# Tuning an antibody against a peptidase M23 domain

The target is a peptidase M23 domain-containing protein from an Acidobacteriota bacterium: MARIFPLKVKVDSYKSNYSCRFGAPRNDGRKHGGVDLAANVGADVFAVGDGVVVEAAGGFDKYGTSVIVPPMKRVGDFVEMGELIAKVGKQPGGTQLHLEMYDGTESGQFLQPGNLPYKRRGNIVDPTPFMDSWQPK

The starting binder is an antibody Fv: VH: EVQLVESGGGLVQPGGSLRLSCAASGYTFSDLVINWVRQAPGKGLEWVGWINAADGDTTYAADFKRRFTFSLDTSKSTAYLQMNSLRAEDTAVYYCAKLYSSDYGPIPYFDVWGQGTLVTVSS VL: DIQMTQSPSSLSASVGDRVTITCSASQDISENVNWYQQKPGKAPKVLIYFADYLESGVPSRFSGSGSGTDFTLTISSLQPEDFATYYCQQSYDLPFTFGQGTKVEIK

Predicted complex (target, then binder):
Amino acid sequence: MARIFPLKVKVDSYKSNYSCRFGAPRNDGRKHGGVDLAANVGADVFAVGDGVVVEAAGGFDKYGTSVIVPPMKRVGDFVEMGELIAKVGKQPGGTQLHLEMYDGTESGQFLQPGNLPYKRRGNIVDPTPFMDSWQPK
Amino acid sequence: EVQLVESGGGLVQPGGSLRLSCAASGYTFSDLVINWVRQAPGKGLEWVGWINAADGDTTYAADFKRRFTFSLDTSKSTAYLQMNSLRAEDTAVYYCAKLYSSDYGPIPYFDVWGQGTLVTVSS
Amino acid sequence: DIQMTQSPSSLSASVGDRVTITCSASQDISENVNWYQQKPGKAPKVLIYFADYLESGVPSRFSGSGSGTDFTLTISSLQPEDFATYYCQQSYDLPFTFGQGTKVEIK
Repeated sequence: MARIFPLKVKVDSYKSNYSCRFGAPRNDGRKHGGVDLAANVGADVFAVGDGVVVEAAGGFDKYGTSVIVPPMKRVGDFVEMGELIAKVGKQPGGTQLHLEMYDGTESGQFLQPGNLPYKRRGNIVDPTPFMDSWQPK
Repeated sequence: EVQLVESGGGLVQPGGSLRLSCAASGYTFSDLVINWVRQAPGKGLEWVGWINAADGDTTYAADFKRRFTFSLDTSKSTAYLQMNSLRAEDTAVYYCAKLYSSDYGPIPYFDVWGQGTLVTVSS
Repeated sequence: DIQMTQSPSSLSASVGDRVTITCSASQDISENVNWYQQKPGKAPKVLIYFADYLESGVPSRFSGSGSGTDFTLTISSLQPEDFATYYCQQSYDLPFTFGQGTKVEIK
């Protein structure tokens, strides 16, 4: 399956900025469950692949489009790879795109307070190799 | 409200060893990332490293990782800094400090500090 | 390691003065700078994080600015309780590093 990077700029933050890395420590004994892609407010966010929106305020699956952003799409909308789906908003705590990835078809809430270290569904995966692979040269 | 209290400082001879304690209260201990920061007399601040109380993960600044070791006693809500092969340049006030790093905060910083404990390495 | 260089090393000022302290990073660190205040015999206390965010409970006369390599802490009208040493600190990469400090003294 072809995939693309969700931003039109080269982003190093998920490696160069320690706190943006998967696994970086967070408050409450948790580790960062995704990567943070530094971006300006208003930057366009594109679907990484074909998929269906499963949650408007944020959502993830392994092979669909899952992006935690203010939504421009509604639950049930189809998206095509490369389609504009959101813009980076000004949120409490910064100007970035937070991306989480999950392997497989498990269902239910992404947030699982008892599942250390990420406090997420157990099928969460490190997005770093995918970001490295998808990032345009 | 989180409070951190260092103890165990004192006078020690070069080549000696000393264990510092950082006792935490007012927060769930396993939620803390405890940093050690030192300050030589009349000098600036130097990060030594951290220990994550949730799982024991450690990171050390390169100058310290051969001689300094972090550990935990979760039953006492206490982090330890074991210092070995001490040198005169290790003379400093040693602080423990809590890392603040929220998903909604853009970068980590040290939001709570202990009062410090003085280590003097002298013959 | 990322070096943080503060200027000036010390300054003398009067109550009511505007005080500016600068900090330069040895590489682009985006906005990943924090500022701390330290009074004699006390631990540091955070004032500003992420270059320009004010920590809760810190007076609004403190402000920060900058990005990339050059950062500024400003005290708009110096008060008697502001005489202290100020440190910048980068949290862009490990090891975390601090500037050498700027001592603000009463004139």

The site spans S16 to R21, including a short helix; the charge-rich stretch from P25 to K31; and the loop from Q91 to T95, leading into Q96. Target residues have no prefix, while H: and L: mark the antibody's heavy and light chains, each numbered sequentially.

All structures and binding effects here are computed, not measured. Each mutant is made from, and compared with, the best design so far: the incumbent.

## 1. H:S30A and H:D103T

Problem: True or false: these mutations are predicted to cost the antibody some binding.

Solution: True, a great deal. H:S30 in CDR-H1 only grazes G29, but H:D103 in CDR-H3 forms salt bridges with R26 and R30. The mutant cannot be placed reliably. Removing a charge that pairs with two arginines is the likelier cause, though neither mutation is tested alone.

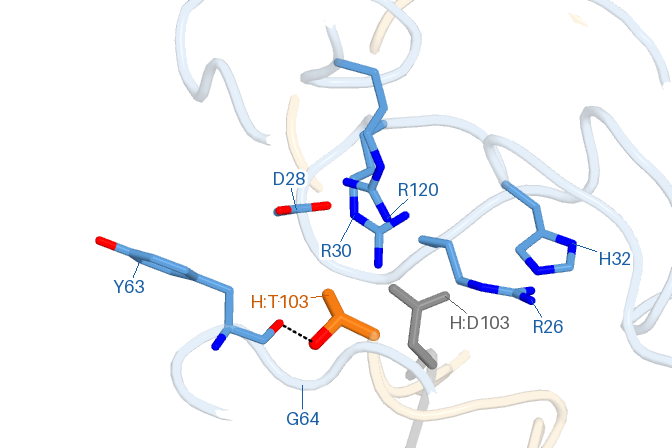
H:D103T near R26, D28 and R30, with the old side chain gray, the new one orange and target residues blue. The close-ups each come from a single predicted structure, whose polar contacts are dashed; the discussion ignores those that don't recur across predictions.

## 2. H:D31R and H:L99N

Problem: Is the predicted effect beneficial, detrimental or neutral?

Solution: Strongly detrimental. H:D31 lies against D28 and shares a backbone hydrogen bond with G29, while H:L99 in CDR-H3 rests on P25. No dependable complex emerges. Arginine may be too bulky here, or polar asparagine a poor partner for the proline ring.

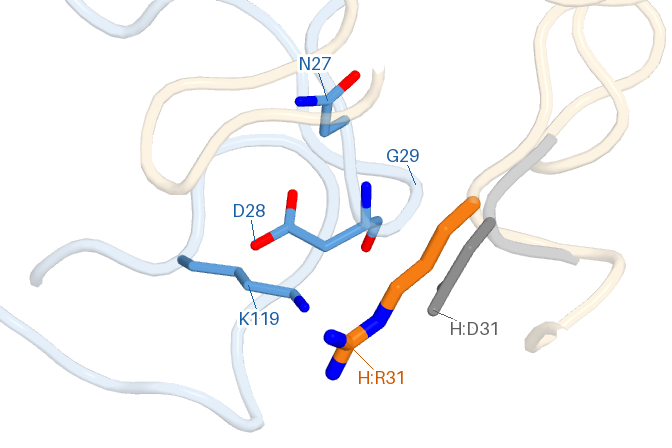
H:D31R, overlaid on the earlier design's pose, near N27, D28 and G29.

## 3. H:A54V

Problem: Would you keep this mutant or drop it?

Solution: Keep it; predicted binding improves. Valine in CDR-H2 preserves alanine's contact with G29 and also reaches L116. Elsewhere, H:Y27 gains a hydrogen bond to D28, and H:P106 settles against S19 and C20. The larger nonpolar side chain may help seat this version of the antibody, which becomes the incumbent.

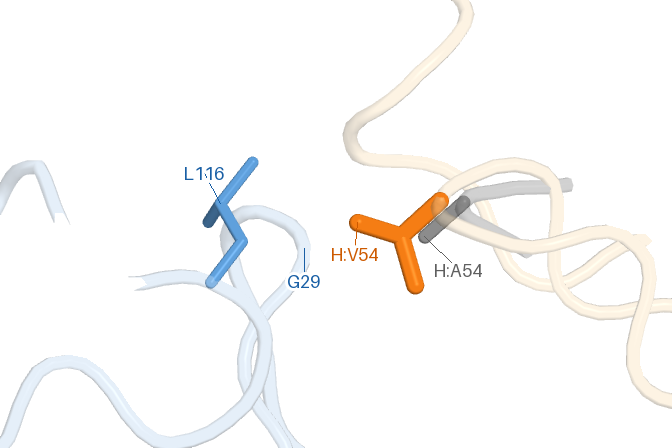
H:A54V with G29 and L116.

## 4. H:Y104E and L:F50L

Problem: Does this pair hurt or help predicted binding?

Solution: It hurts severely. H:Y104 in CDR-H3 brushes Q91, P92 and G93, and L:F50 in CDR-L2 covers G93 and G94. With both rings gone, the binding geometry is uncertain. Glycines leave backbone exposed, which flat aromatic side chains may cover better than these replacements.

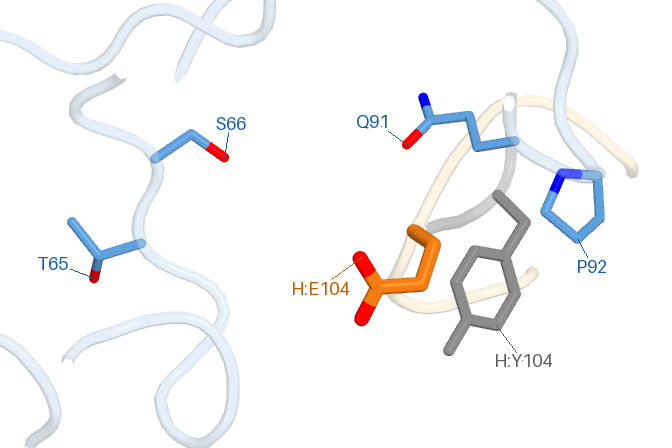
H:Y104E near T65, S66, Q91 and P92.

## 5. H:D31G and H:D103K

Problem: True or false: this pair is expected to weaken binding.

Solution: True, binding is predicted to fall. Glycine removes a negative charge near D28 and moves the backbone hydrogen bond from G29 to D28, but gives up packing. Lysine forfeits the salt bridges to R26 and R30 and finds no stable partner, plausibly because they repel it. H:S101 also loses hydrogen bonds to P25 and N27.

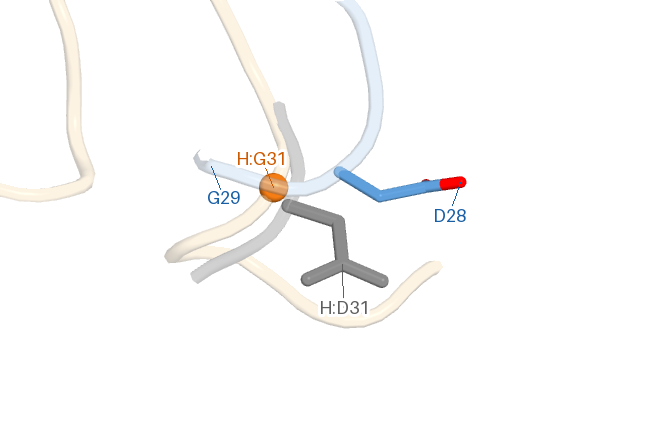
H:D31G with D28 and G29.

## 6. H:P106F and L:D93E

Problem: Which label fits the prediction: beneficial, detrimental or neutral?

Solution: Detrimental, by a wide margin. H:P106 in CDR-H3 nestles against N17, S19 and C20, and L:D93 in CDR-L3 pairs with R21. The mutant has no trustworthy placement. A broad ring may fit poorly, or glutamate's extra length may misplace the charge.

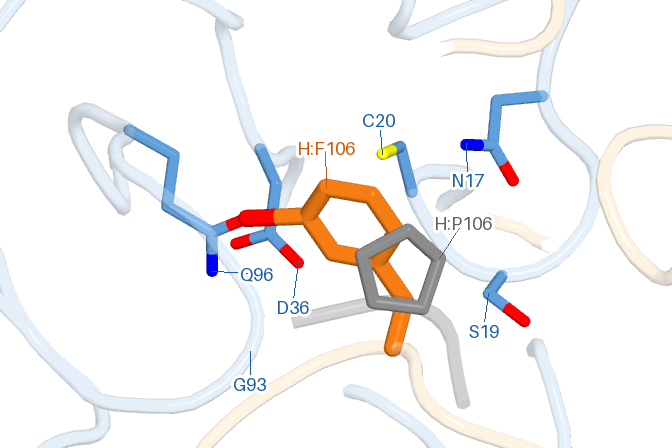
H:P106F near N17, S19, C20 and Q96.

## 7. H:S101E and H:I107L

Problem: Should this mutant be kept or dropped?

Solution: Drop it; modelled binding suffers. Both mutations are in CDR-H3, where leucine touches G93 as isoleucine does. Glutamate reaches Y18 and S19 but loses serine's hydrogen bond to the P25 backbone and one of two to N27. CDR-H1 also loses bonds to D28 and G29. The longer side chain may disturb a close backbone fit.

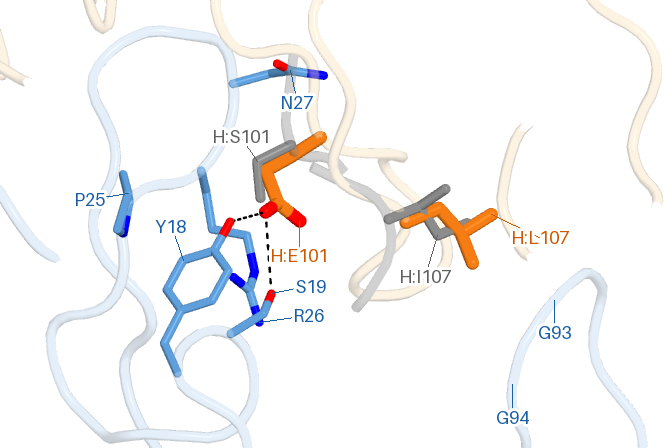
H:S101E and H:I107L with Y18, S19, P25, R26, N27 and G93.

## 8. H:G105E and L:L94G

Problem: In the prediction, do these mutations hurt or help?

Solution: They hurt greatly. H:G105 in CDR-H3 skims Q91, G93 and Q96, while L:L94 in CDR-L3 leans on Y18. The resulting complex is too uncertain to interpret. Glutamate could crowd the loop, and glycine offers Y18 no side chain to rest on.

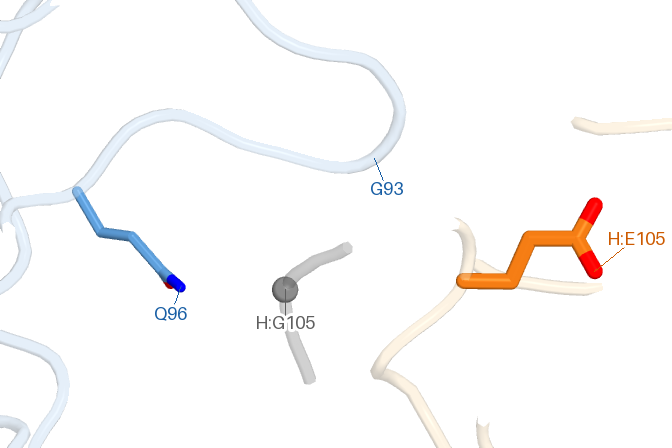
H:G105E, superimposed on the earlier design's pose, near G93 and Q96.

## 9. H:P106L and L:F50Y

Problem: True or false: some predicted binding is lost with this pair.

Solution: True. Leucine abandons proline's contacts with N17, S19 and C20 for Q91, G93, G94 and Q96. Tyrosine adds a hydrogen bond to the G93 backbone but leaves G94. Bonds from H:D31 to G29 and H:S101 to P25 also disappear, so the new contacts apparently fail to repay the old.

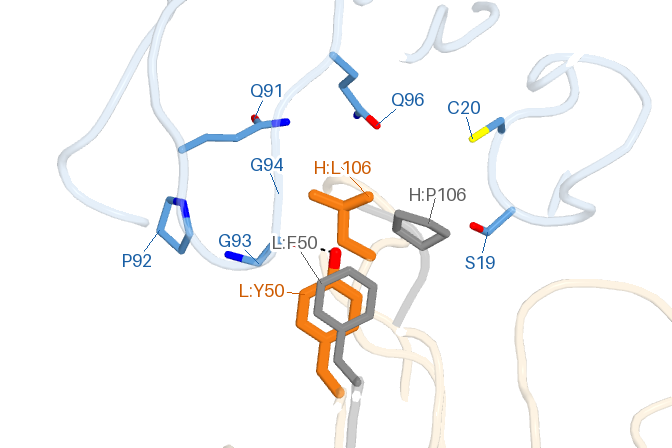
H:P106L and L:F50Y with S19, C20, Q91, G93, G94 and Q96.

## 10. H:N52E and H:P106R

Problem: Would you label the computed effect beneficial, detrimental or neutral?

Solution: Beneficial. In CDR-H2, asparagine hardly meets P25 and K31, whereas glutamate presses on P25 and joins H:D55 and H:D57 in pairing with K31. Arginine retains proline's contact with C20 and hydrogen-bonds to Q96, probably helped by its long stem and polar tip. Either could supply the gain, and both enter the incumbent.

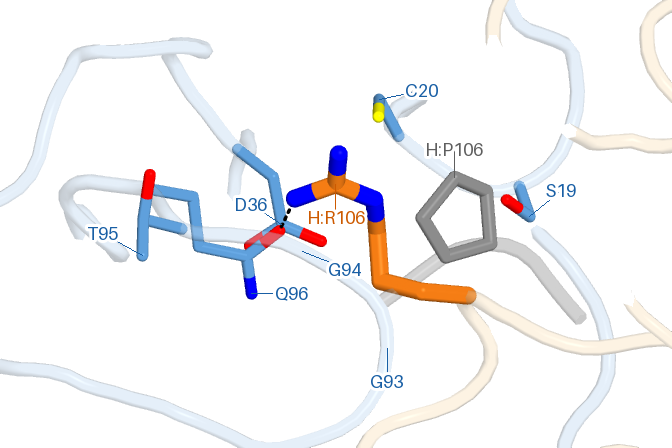
H:P106R with S19, C20, D36, T95 and Q96.

## 11. H:Y100H and L:D93K

Problem: Is this a mutant to keep or to drop?

Solution: Drop it; predicted binding is far poorer. H:Y100 in CDR-H3 lies against N27, and L:D93 forms the salt bridge with R21. No convincing arrangement is found. Lysine would face a like charge, although the smaller histidine ring may also contribute.

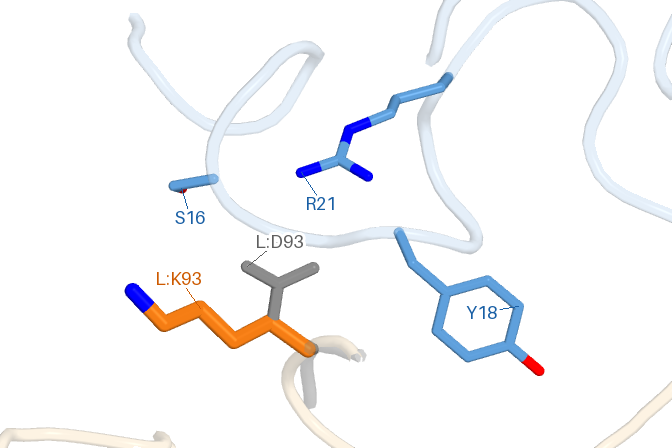
L:D93K, laid onto the earlier design's pose, near S16, Y18 and R21.

## 12. H:R106T and L:F96M

Problem: Is binding expected to be hurt or helped?

Solution: Hurt, and badly. H:R106 spans C20 and Q96, and L:F96 in CDR-L3 touches Y18. The mutant's position on the target is unresolved. Threonine is probably too short to make the same span, and methionine removes an aromatic partner for Y18.

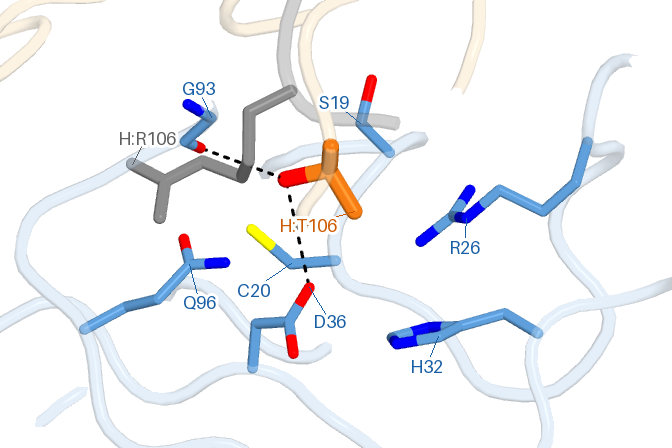
H:R106T near S19, C20, D36 and Q96.

## 13. H:V54A and H:P108M

Problem: True or false: these mutations reduce predicted binding.

Solution: False; it increases. Alanine touches G29, valine's only remaining partner by this stage. In CDR-H3, methionine trades proline's contact with Y18 for S19 and P25, while the backbones of H:S102 and H:Y104 gain hydrogen bonds to R26 and Q96. A flexible nonpolar side chain may seat the loop better, though its effect is not isolated. Both mutations carry forward, undoing H:A54V.

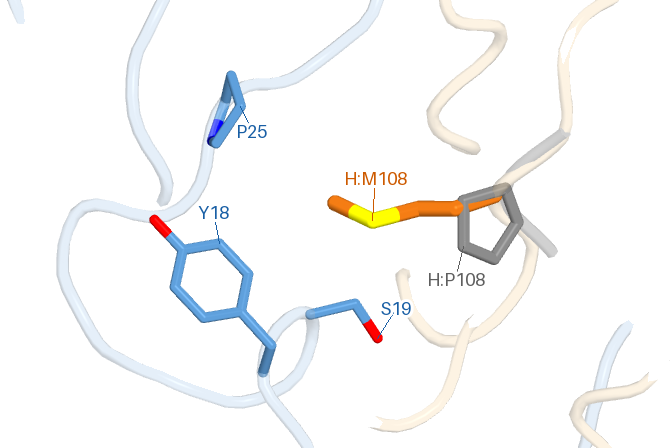
H:P108M with Y18, S19 and P25.

## 14. L:N32K

Problem: Beneficial, detrimental or neutral: what is the prediction?

Solution: Highly detrimental. Asparagine in CDR-L1 scarcely reaches N17, while lysine hydrogen-bonds to both N17 and S19. However, H:R106 loses its contact with C20 and its bonds to S19 and T95, shifting toward G93 and Q96. Lysine may displace the arginine, though the contacts alone do not explain so large a loss.

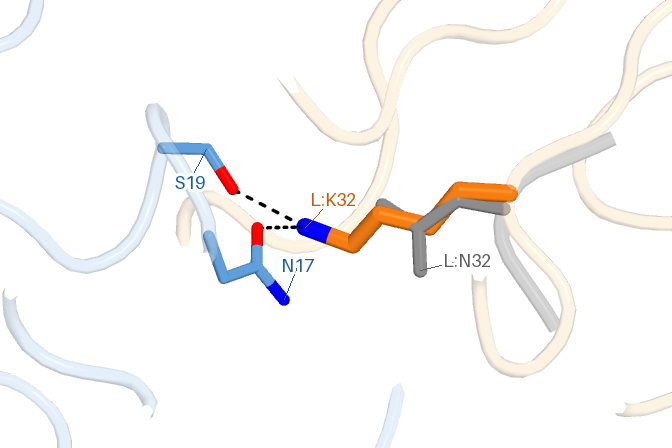
L:N32K with N17 and S19.

## 15. H:D31F and H:S101D

Problem: Do you keep this pair or drop it?

Solution: Drop it; computed binding declines. Phenylalanine simply takes over the contact with D28. Aspartate at H:101 bonds well to N27 but loses the hydrogen bond to P25, and H:S102 loses its bond to R26. Serine's hydroxyl can donate to a backbone carbonyl and a carboxylate cannot, which may account for both acidic substitutions here.

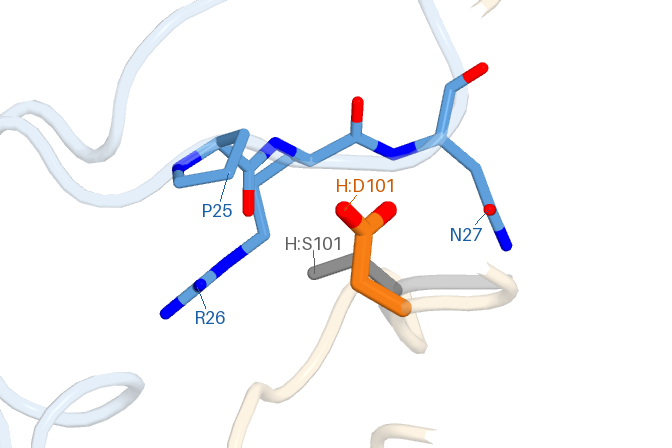
H:S101D with P25, R26 and N27.

## 16. L:Y53W

Problem: Does this mutation hurt or help binding in the model?

Solution: Neither, to any clear degree. Tyrosine in CDR-L2 hydrogen-bonds to the G93 backbone, whereas tryptophan only grazes that residue. The bond therefore seems to contribute little, and the incumbent stays.

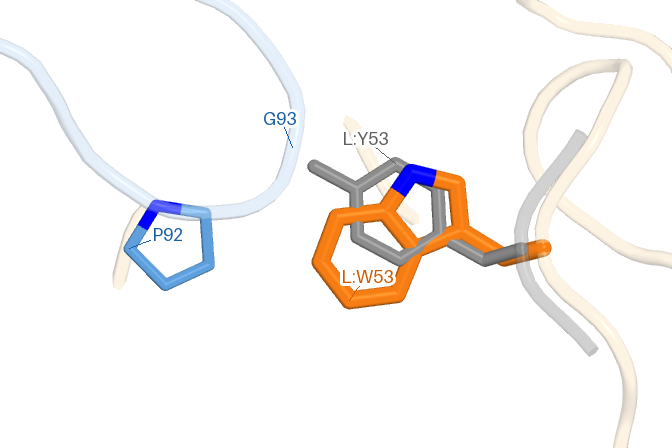
L:Y53W with P92 and G93.

## What the target wants

The best design comes from mutant 13 and differs from the start by H:N52E, H:P106R and H:P108M. Its complex is modelled confidently, and its predicted binding is far better than the start's.

Its sequence is: VH: EVQLVESGGGLVQPGGSLRLSCAASGYTFSDLVINWVRQAPGKGLEWVGWIEAADGDTTYAADFKRRFTFSLDTSKSTAYLQMNSLRAEDTAVYYCAKLYSSDYGRIMYFDVWGQGTLVTVSS VL: DIQMTQSPSSLSASVGDRVTITCSASQDISENVNWYQQKPGKAPKVLIYFADYLESGVPSRFSGSGSGTDFTLTISSLQPEDFATYYCQQSYDLPFTFGQGTKVEIK

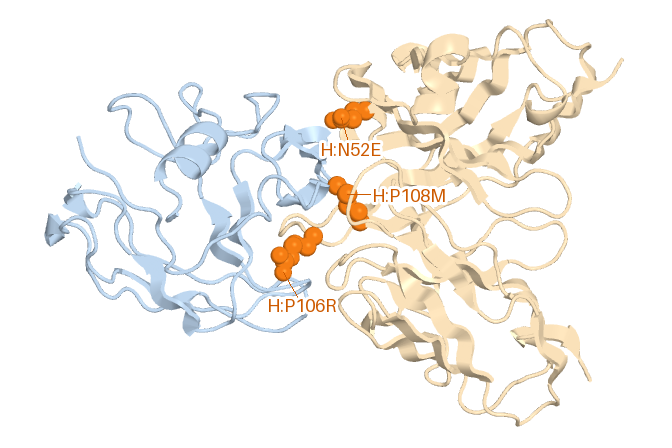
The final complex, with the target pale blue, the binder pale orange and side chains that differ from the start as orange spheres.

The predictions favor acidic residues at H:52, H:55 and H:57 around K31, and aspartate at L:93 opposite R21. Around Y18 and P25 they favor nonpolar surface from H:V33, H:W50, H:M108 and L:L94, with L:Y92 holding S16 to Y18. Aromatic H:Y104 and L:F50 cover the Q91 to G94 loop.

Within CDR-H3, the favored pattern is a small hydrogen-bond donor at H:101 against the P25 backbone, and a long, polar-tipped arginine at H:106 between the helix and T95. H:54 accommodates alanine or valine, and L:53 tyrosine or tryptophan.

The predictions disfavor lysine at L:32 most directly, since it is tested alone. Paired mutations also caution against acids at H:101, lysine at L:93 and removing the rings over the glycine loop. Replacing H:D103 accompanies losses too, but in the final model it sits near D28 without its salt bridges, so its role there is uncertain. Overall, new contacts look most useful when they leave CDR-H3's hydrogen bonds to the target intact.